The surface this binder covers on its target, a Fic family protein from Bacillota, is mostly helical: a strip of hydrophobic side chains bordered by charged ones. The starting design, an 82-residue minibinder, lays its first helix along the strip, with its second helix at the edge.

Target sequence: MHPLIRSAIFHYEFEFIHPFADGNGRMGRMWHSLLLGTWNEIFYWLPIEELIRSRQQNYYDALGQSDEEADSSYFVEYMLEVILDTLKETTIVGQPHELKNTKVQKLLEILDGEELSAAELMDRLQLSHKPSFRRNYLNPALKLGLIEMTIPEKPKSRNQKYRRK

Starting binder: QKRAIRILELIYEIIYVLYQIALETIEELDDDEDDDDDDGGDDDDDDFKKEQLKEAKEFVKQFHPFEKEYKKVMKELKKAAQ

Here is the predicted structure of the unmutated complex.
Amino acid sequence: MHPLIRSAIFHYEFEFIHPFADGNGRMGRMWHSLLLGTWNEIFYWLPIEELIRSRQQNYYDALGQSDEEADSSYFVEYMLEVILDTLKETTIVGQPHELKNTKVQKLLEILDGEELSAAELMDRLQLSHKPSFRRNYLNPALKLGLIEMTIPEKPKSRNQKYRRK
Amino acid sequence: QKRAIRILELIYEIIYVLYQIALETIEELDDDEDDDDDDGGDDDDDDFKKEQLKEAKEFVKQFHPFEKEYKKVMKELKKAAQ
Repeated sequence: MHPLIRSAIFHYEFEFIHPFADGNGRMGRMWHSLLLGTWNEIFYWLPIEELIRSRQQNYYDALGQSDEEADSSYFVEYMLEVILDTLKETTIVGQPHELKNTKVQKLLEILDGEELSAAELMDRLQLSHKPSFRRNYLNPALKLGLIEMTIPEKPKSRNQKYRRK
Repeated sequence: QKRAIRILELIYEIIYVLYQIALETIEELDDDEDDDDDDGGDDDDDDFKKEQLKEAKEFVKQFHPFEKEYKKVMKELKKAAQ
């Protein structure tokens, strides 16, 4: 059984068994994230609980429907939708194509007539998280062929800069 | 039966997003900026990055077999729903 399904079934069964006097919701959600994290570590930091809280009635509706029908698949479907939506909201890969173009356009505007390092680009974009900058701005622009490295033979050079093509 | 199809579609979409993230991770971690004048950088963080790269490469490797199995199961489920 796939970890995505197994972890959601565990979450449902935990809430159904209700083993503690208080905190069952938090414990069930915590264990769900931990089980997913053993399969893919992105789930250790993915803010799934925040999306559940913002849609809290839907969470309880899915639990209730599954209990009423004696069928966990209603809750499994709901949790998979939450996981997908959370991934789309927190990663550029899941974002609409138009938003990706906007970030690349901002990068191109900064590089107008200049050659700048990744650190200089991040400073001008007021960004502090290098992996997010590379994933959401730099790499998309490179893959589209809109910018180029100044030292392409050493892609990881500390002296590396980028310029418009 | 419709729910099984929908659940499988959701699983595929989730794994596809994770696959794209793994591809991005491989590109980011292979973009190492080495300079012979740099005095630092050889510490325990390199072991963490190597493990991340290894995990991302394994995920990418497993995606094609997963996609093949998904398409097979989905075809069977849609045929049974007719």

All structures and binding changes here are computed, and none has been checked by measurement. Each trial adds mutations to the running best, initially the starting design.

## Trial 1: E13A, Q20H, E33D

Binder Glu13 rests on target Leu84 and Gln20 on target Val93, while Glu33 has no steady partner. Here's what these mutations do in the prediction: they sharply lower affinity.

No reliable pose emerges. Alanine may be too short to cover Leu84, but the three effects cannot be separated. The starting design stays.

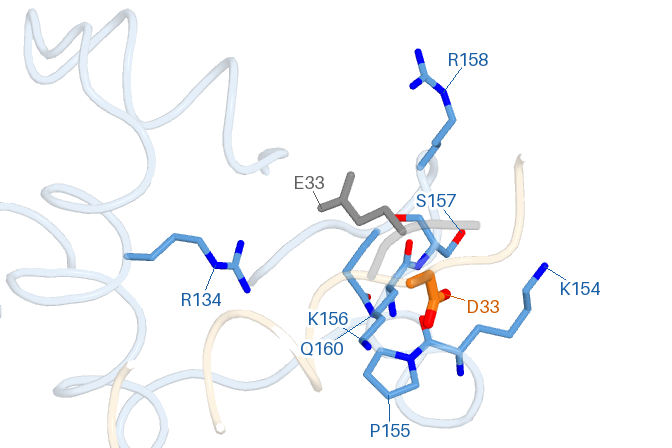
E33D near target Lys156 and Arg158, with the old side chain gray, the new one orange and target residues blue. In every panel, a dashed line is a polar contact in that particular model; the description keeps to bonds found in a majority of the models.

## Trial 2: I11M, D35G, Q52H

Binder Ile11 sits against target Leu4, Ile5 and Leu80, Gln52 grazes target Glu41, and Asp35 lies in a loop with no lasting contact. From what the model says, the set likely enhances binding.

Met11 lies against target His2 and Ile5, Gly35 stays free, and His52 hydrogen-bonds to target Glu41. That bond is a plausible contributor, though untested alone. This variant becomes the running best.

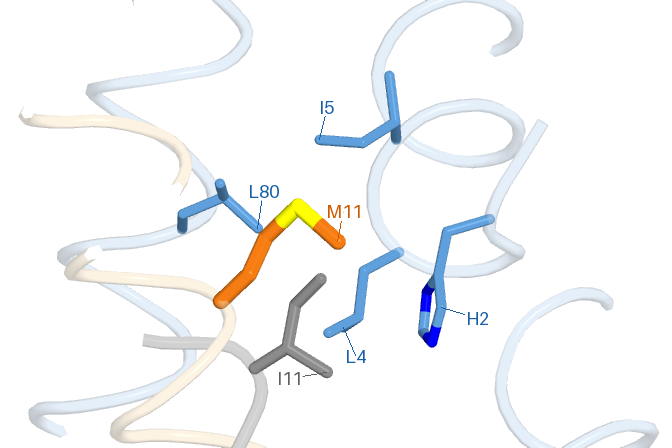
I11M beside target His2, Leu4, Ile5 and Leu80.

## Trial 3: L10Q, E13K, E24L

Binder Leu10 covers target Leu80 and Glu81, Glu13 meets target Leu84, and Glu24 meets target Val93. For this variant, the interface is predicted to bind far worse.

The model cannot place it confidently, and it is dropped. Polar glutamine probably covers Leu80 poorly, and the charge reversal at binder position 13 may add to the cost.

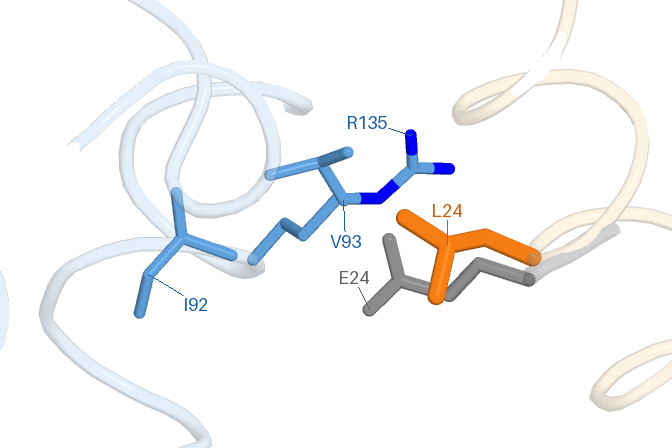
E24L near target Ile92, Val93 and Arg135.

## Trial 4: R3V, I7Y, L18V

Binder Arg3 forms a salt bridge with target Glu77, Ile7 touches target Ser73, Val76 and Glu77, and Leu18 nestles among target Trp39, Asn40, Phe43 and Leu87. Were the binder to take on these mutations, the expected result would be a large loss of binding.

No dependable pose is found. Valine cannot form the salt bridge or match leucine's reach, and tyrosine may crowd its site. The running best stands.

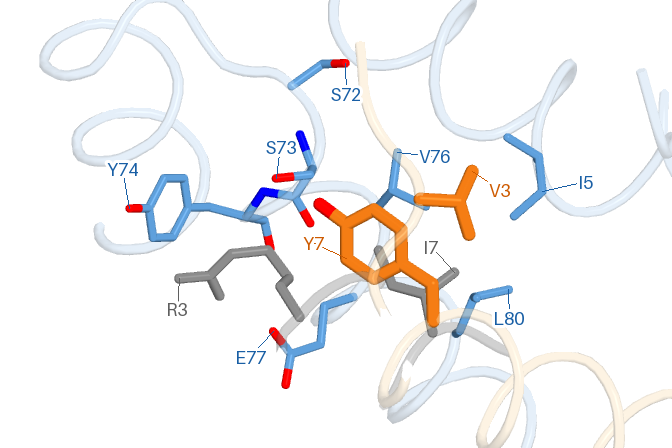
I7Y and R3V by target Ser73, Tyr74, Val76 and Glu77.

## Trial 5: I14P, V17M, E28L

Binder Ile14 lies among target Leu4, Leu80, Ile83 and Leu84, Val17 touches target Leu87, and Glu28 brushes target Arg135. Here's what the changes do to modelled affinity: they greatly reduce it.

The variant has no trustworthy pose and is discarded. Proline is the main suspect, since it lacks the backbone NH that a helix needs for hydrogen bonding.

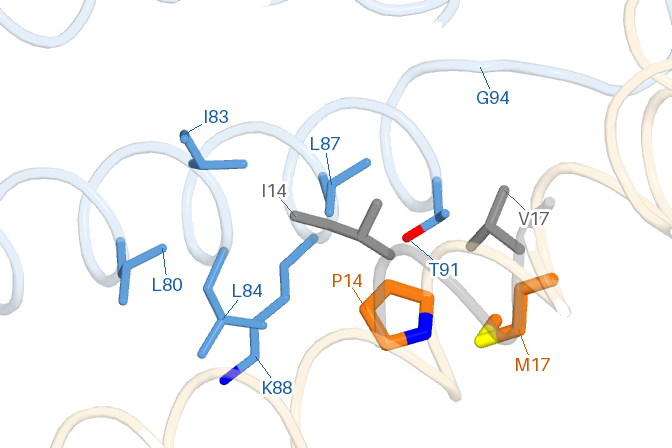
I14P and V17M facing target Leu80, Ile83, Leu84 and Leu87.

## Trial 6: I15S, V17I, D39E

Binder Ile15 contacts target His2, Leu4 and Trp39, Val17 contacts target Leu87, and loop residue Asp39 has no stable partner. The model says this combination likely strengthens binding.

Ser15 only skims the old partners, Ile17 reaches target Lys88 as well as Leu87, and Glu39 stays free. The pose shifts: binder Ile14 gains target Leu87, and binder Tyr19 hydrogen-bonds to the backbone of target Pro152. A smaller residue at 15 and a larger one at 17 may let the helix settle differently. This becomes the running best.

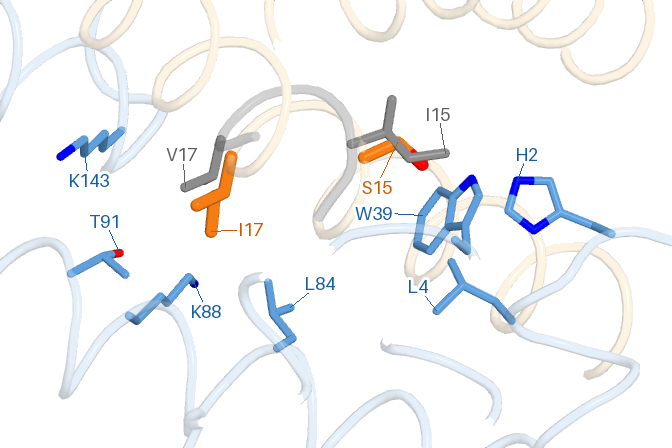
V17I and I15S, with target His2, Leu4, Trp39 and Lys88.

## Trial 7: L10Y, I17E, Q20E

Binder Leu10 lies across target Glu77, Leu80 and Glu81, Ile17 against target Leu87 and Lys88, and Gln20 now against target Leu142 and Lys143. For this variant, computed binding is much worse.

Its placement is uncertain, and it is set aside. Despite the nearby target lysines, a carboxylate against Leu87 is probably costly, and tyrosine may be too bulky at binder position 10.

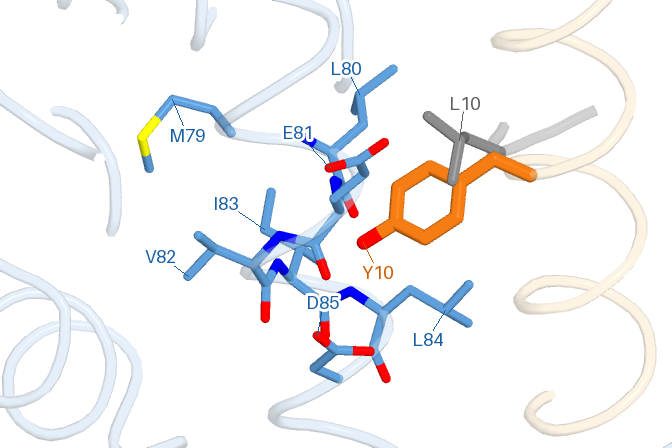
L10Y near target Leu80, Glu81 and Leu84.

## Trial 8: G41A, D42P, K57Q

Binder Gly41 and Asp42 in the loop, and Lys57 in the second helix, make no steady target contact. Were the binder to adopt these mutations, the predicted result would be essentially unchanged binding.

The replacements also stay clear of the target. Proline seems tolerable in this loop, which has no helix to break. The running best is kept.

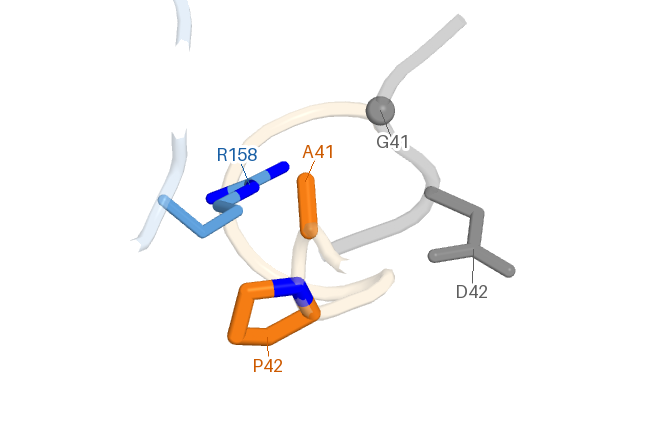
D42P and G41A, with target Arg158.

## Trial 9: L10E, E27L, E55L

Binder Leu10 spans target Glu77, Leu80 and Glu81, Glu27 forms a salt bridge with target Arg134, and Glu55 sits near the like-charged target Glu41. Here's what the trio does to predicted affinity: it lowers it steeply.

No convincing pose results. Any relief of repulsion at binder position 55 is probably outweighed by losing the salt bridge and placing Glu10 between target glutamates. Nothing carries forward.

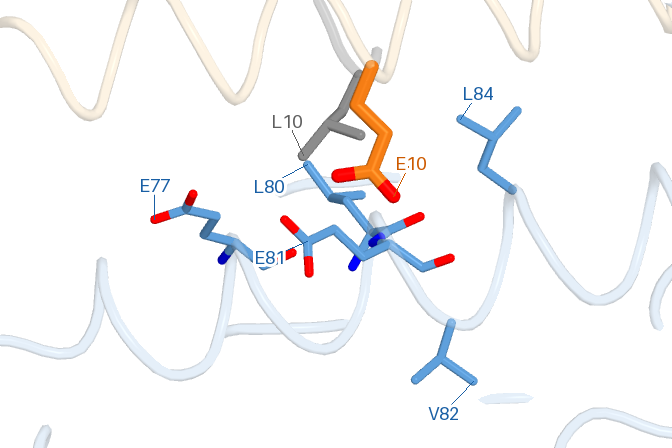
L10E facing target Glu77, Leu80 and Glu81.

## Trial 10: Y16E, F59Y, F66M

Binder Tyr16 brushes target Leu142 and Ile147, Phe59 leans on target Trp39 and Asn40, and Phe66 on target His2. By the model's account, these mutations likely diminish binding greatly.

Glu16 and Met66 hold no steady contact, and Tyr59 hardly reaches Trp39. The pose moves, and binder Tyr19 loses its hydrogen bond. The original rings may brace the interface's edge, and they are retained.

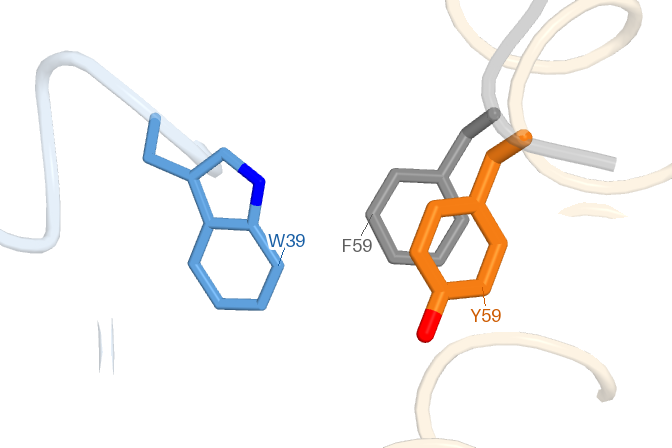
F59Y beside target Trp39.

## Trial 11: Y16V, L23W, F59L

Binder Tyr16 lightly touches target Leu142 and Ile147, Leu23 rests on target Pro155, and Phe59 on target Trp39 and Asn40. With these changes, the interface is expected to bind worse.

Trp23 finds target Leu142, Lys143 and Met149, but Val16 makes no contact and Leu59 only grazes Asn40. The binder shifts and loses its Tyr19 bond, so the new packing apparently fails to compensate. The running best holds.

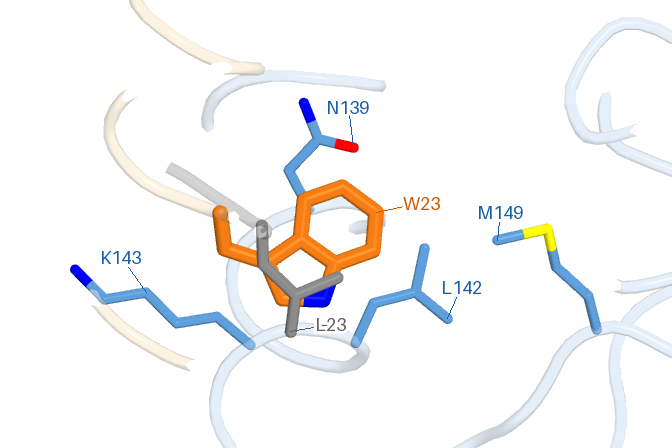
L23W among target Asn139, Leu142, Lys143 and Met149.

## Trial 12: R3T, L18S, E27S

Binder Arg3 and Glu27 form salt bridges with target Glu77 and Arg134, respectively, while Leu18 fills the site by target Trp39, Phe43 and Leu87. Were these mutations made, the modelled result would be a severe loss of binding.

In a shifted pose, Thr3 keeps only target Ser73, Ser18 scarcely touches its site, and Ser27 has no partner. Losing both bridges along with hydrophobic packing likely explains the drop. The variant is dropped.

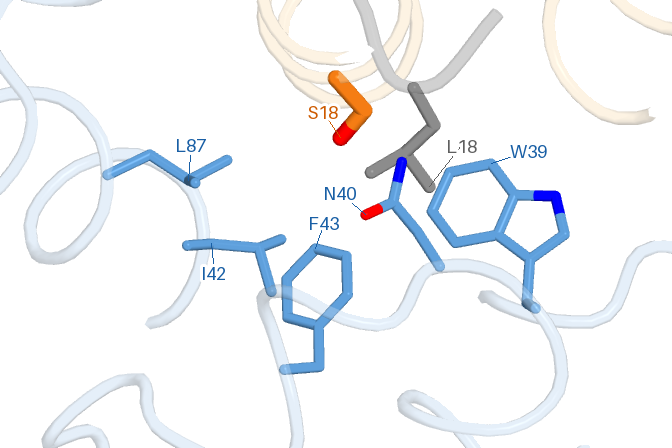
L18S by target Trp39, Asn40, Phe43 and Leu87.

## Trial 13: I21F, D44A, H64E

Binder Ile21 touches target Thr91, His64 touches target Glu153, and Asp44 has no steady partner. Here's what this set does in the model: it lowers affinity.

Phe21 adds target Ile42 and Arg135, but Glu64 loses contact, perhaps repelled by Glu153, and Ala44 stays free. Binder Tyr19, Gln20 and Leu23 also lose contacts, possibly outweighing the ring's gains. The running best remains.

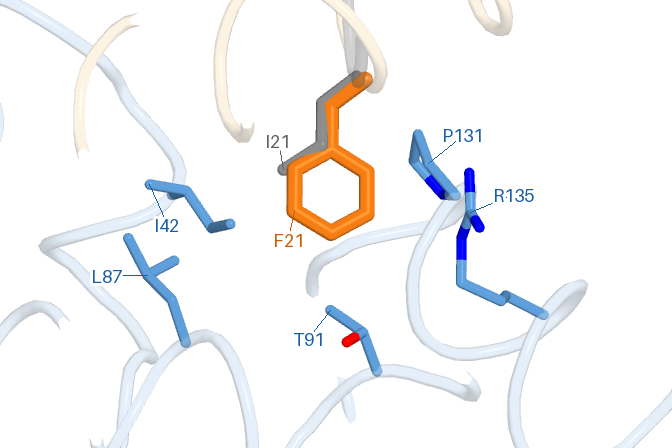
I21F near target Ile42, Thr91 and Arg135.

## Trial 14: R6E, L18P, F59I

Binder Arg6 forms a salt bridge with target Glu81, while Leu18 and Phe59 both meet target Trp39 and Asn40. From what the model says, the mutations likely weaken binding drastically.

No pose is credible, and the variant is discarded. Glu6 would face an acidic patch and Pro18 would disrupt the helix, either of which could be enough.

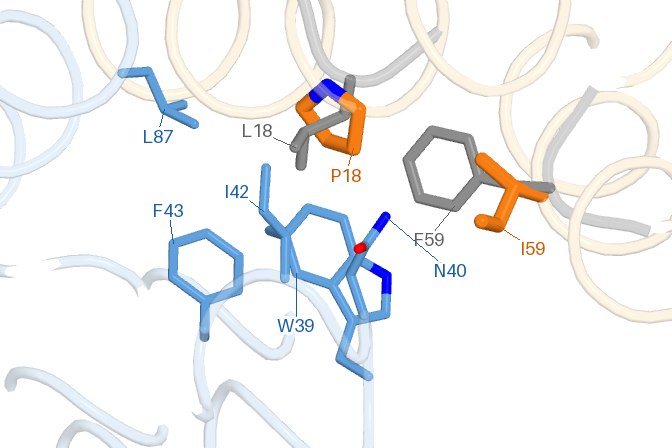
L18P and F59I near target Trp39, Asn40 and Phe43.

## Trial 15: L10H, Q20T, L23T

Binder Leu10 contacts target Glu77, Leu80 and Glu81, Gln20 contacts target Leu142 and Lys143, and Leu23 contacts target Pro155. For this variant, the interface binds worse in the prediction.

The pose changes: His10 keeps Leu80 and Glu81, Thr20 moves to target Val93, and Thr23 loses contact. The threonines may be too short to hold the original partners. None of the mutations is kept.

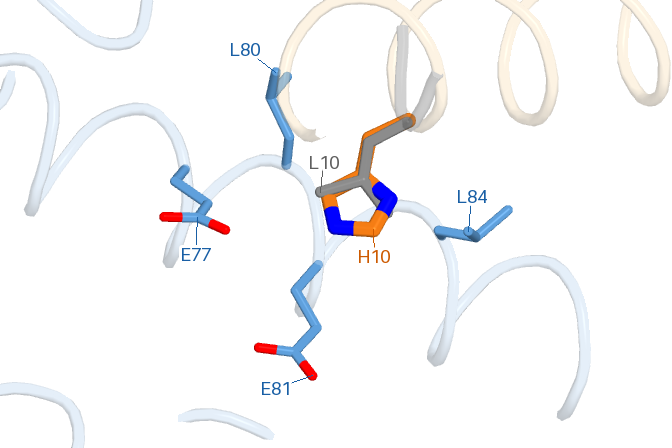
L10H against target Glu77, Leu80 and Glu81.

## Trial 16: R3K, M11Q, E55D

Binder Arg3 hydrogen-bonds to target Tyr74 and pairs with target Glu77, Met11 touches target His2, Leu4 and Ile5, and Glu55 lies near target Glu41. Were the binder to take these on, the computed result would be about the same binding.

Lys3 keeps the salt bridge without the Tyr74 bond, Gln11 retains only His2, and Asp55 still faces a like charge. This suggests that charge matters most at binder position 3, and that position 11 is forgiving. The running best is unchanged.

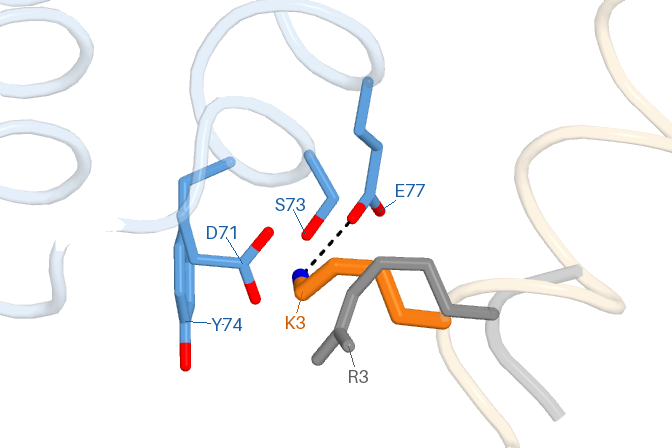
R3K by target Ser73, Tyr74 and Glu77.

## Trial 17: I14V, L18I, I21W

Binder Ile14 sits among target Leu4, Leu80, Ile83, Leu84 and Leu87, Leu18 among target Trp39, Asn40, Phe43 and Leu87, and Ile21 on target Thr91. Here's what these mutations do to expected affinity: they lower it.

Val14 loses Leu80, Ile18 keeps the same partners, and Trp21 gains several, including a backbone hydrogen bond with target Arg135. However, the pose shifts and binder Tyr19, Gln20 and Leu23 lose contacts, perhaps displaced by the large ring. The variant is set aside.

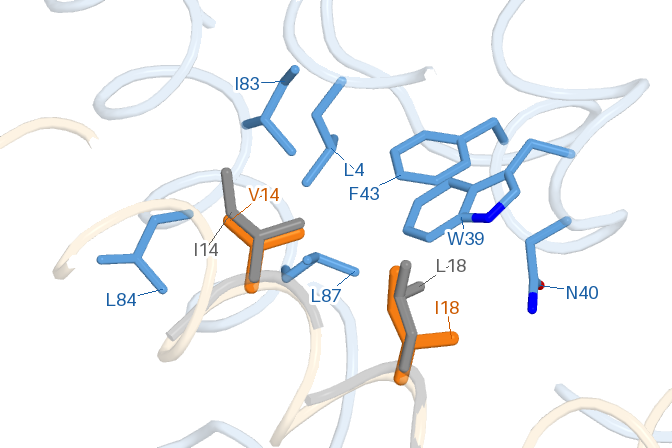
I14V and L18I near target Leu4, Trp39, Phe43 and Leu87.

## What the predictions favor

The best design comes from trial 6. It carries I11M, I15S, V17I, D35G, D39E and Q52H, and is predicted to bind far better than the start, with a confidently modelled interface.

Final binder: QKRAIRILELMYEISYILYQIALETIEELDDDEDGDDDEGGDDDDDDFKKEHLKEAKEFVKQFHPFEKEYKKVMKELKKAAQ

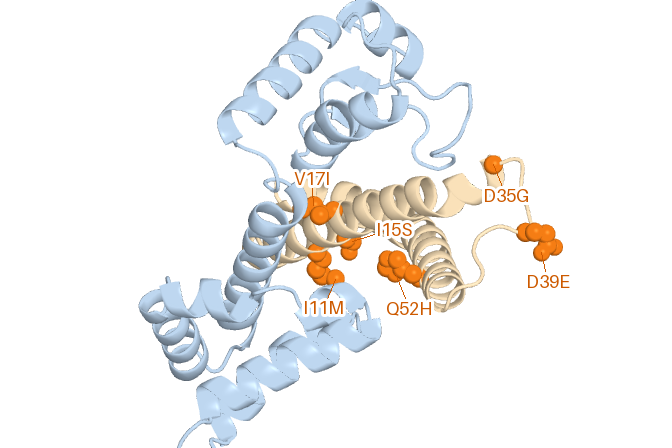
The final complex, with the target pale blue, the binder pale orange and side chains that differ from the start as orange spheres.

Because mutations came in groups, lessons about single positions are inferences. The predictions favor an unbroken helix with aliphatic side chains at binder positions 10, 14, 17 and 18, covering target Leu80, Ile83, Leu84, Leu87, Trp39 and Phe43. Every variant that replaces Leu10 or Leu18 fares worse, while a small serine is accommodated at 15.

Around this core, they favor positive charges at binder positions 3 and 6, facing target Glu77 and Glu81, and a negative one at 27, facing target Arg134. The favored design also has binder Phe59 against target Trp39, and hydrogen bonds from binder His52 to target Glu41 and from binder Tyr19 to the backbone of target Pro152.

The changes to avoid are proline in the binding helix, acids facing the target's acidic patch, polar residues in the core, and large rings at binder positions 21 or 23, whose added contacts come with losses elsewhere.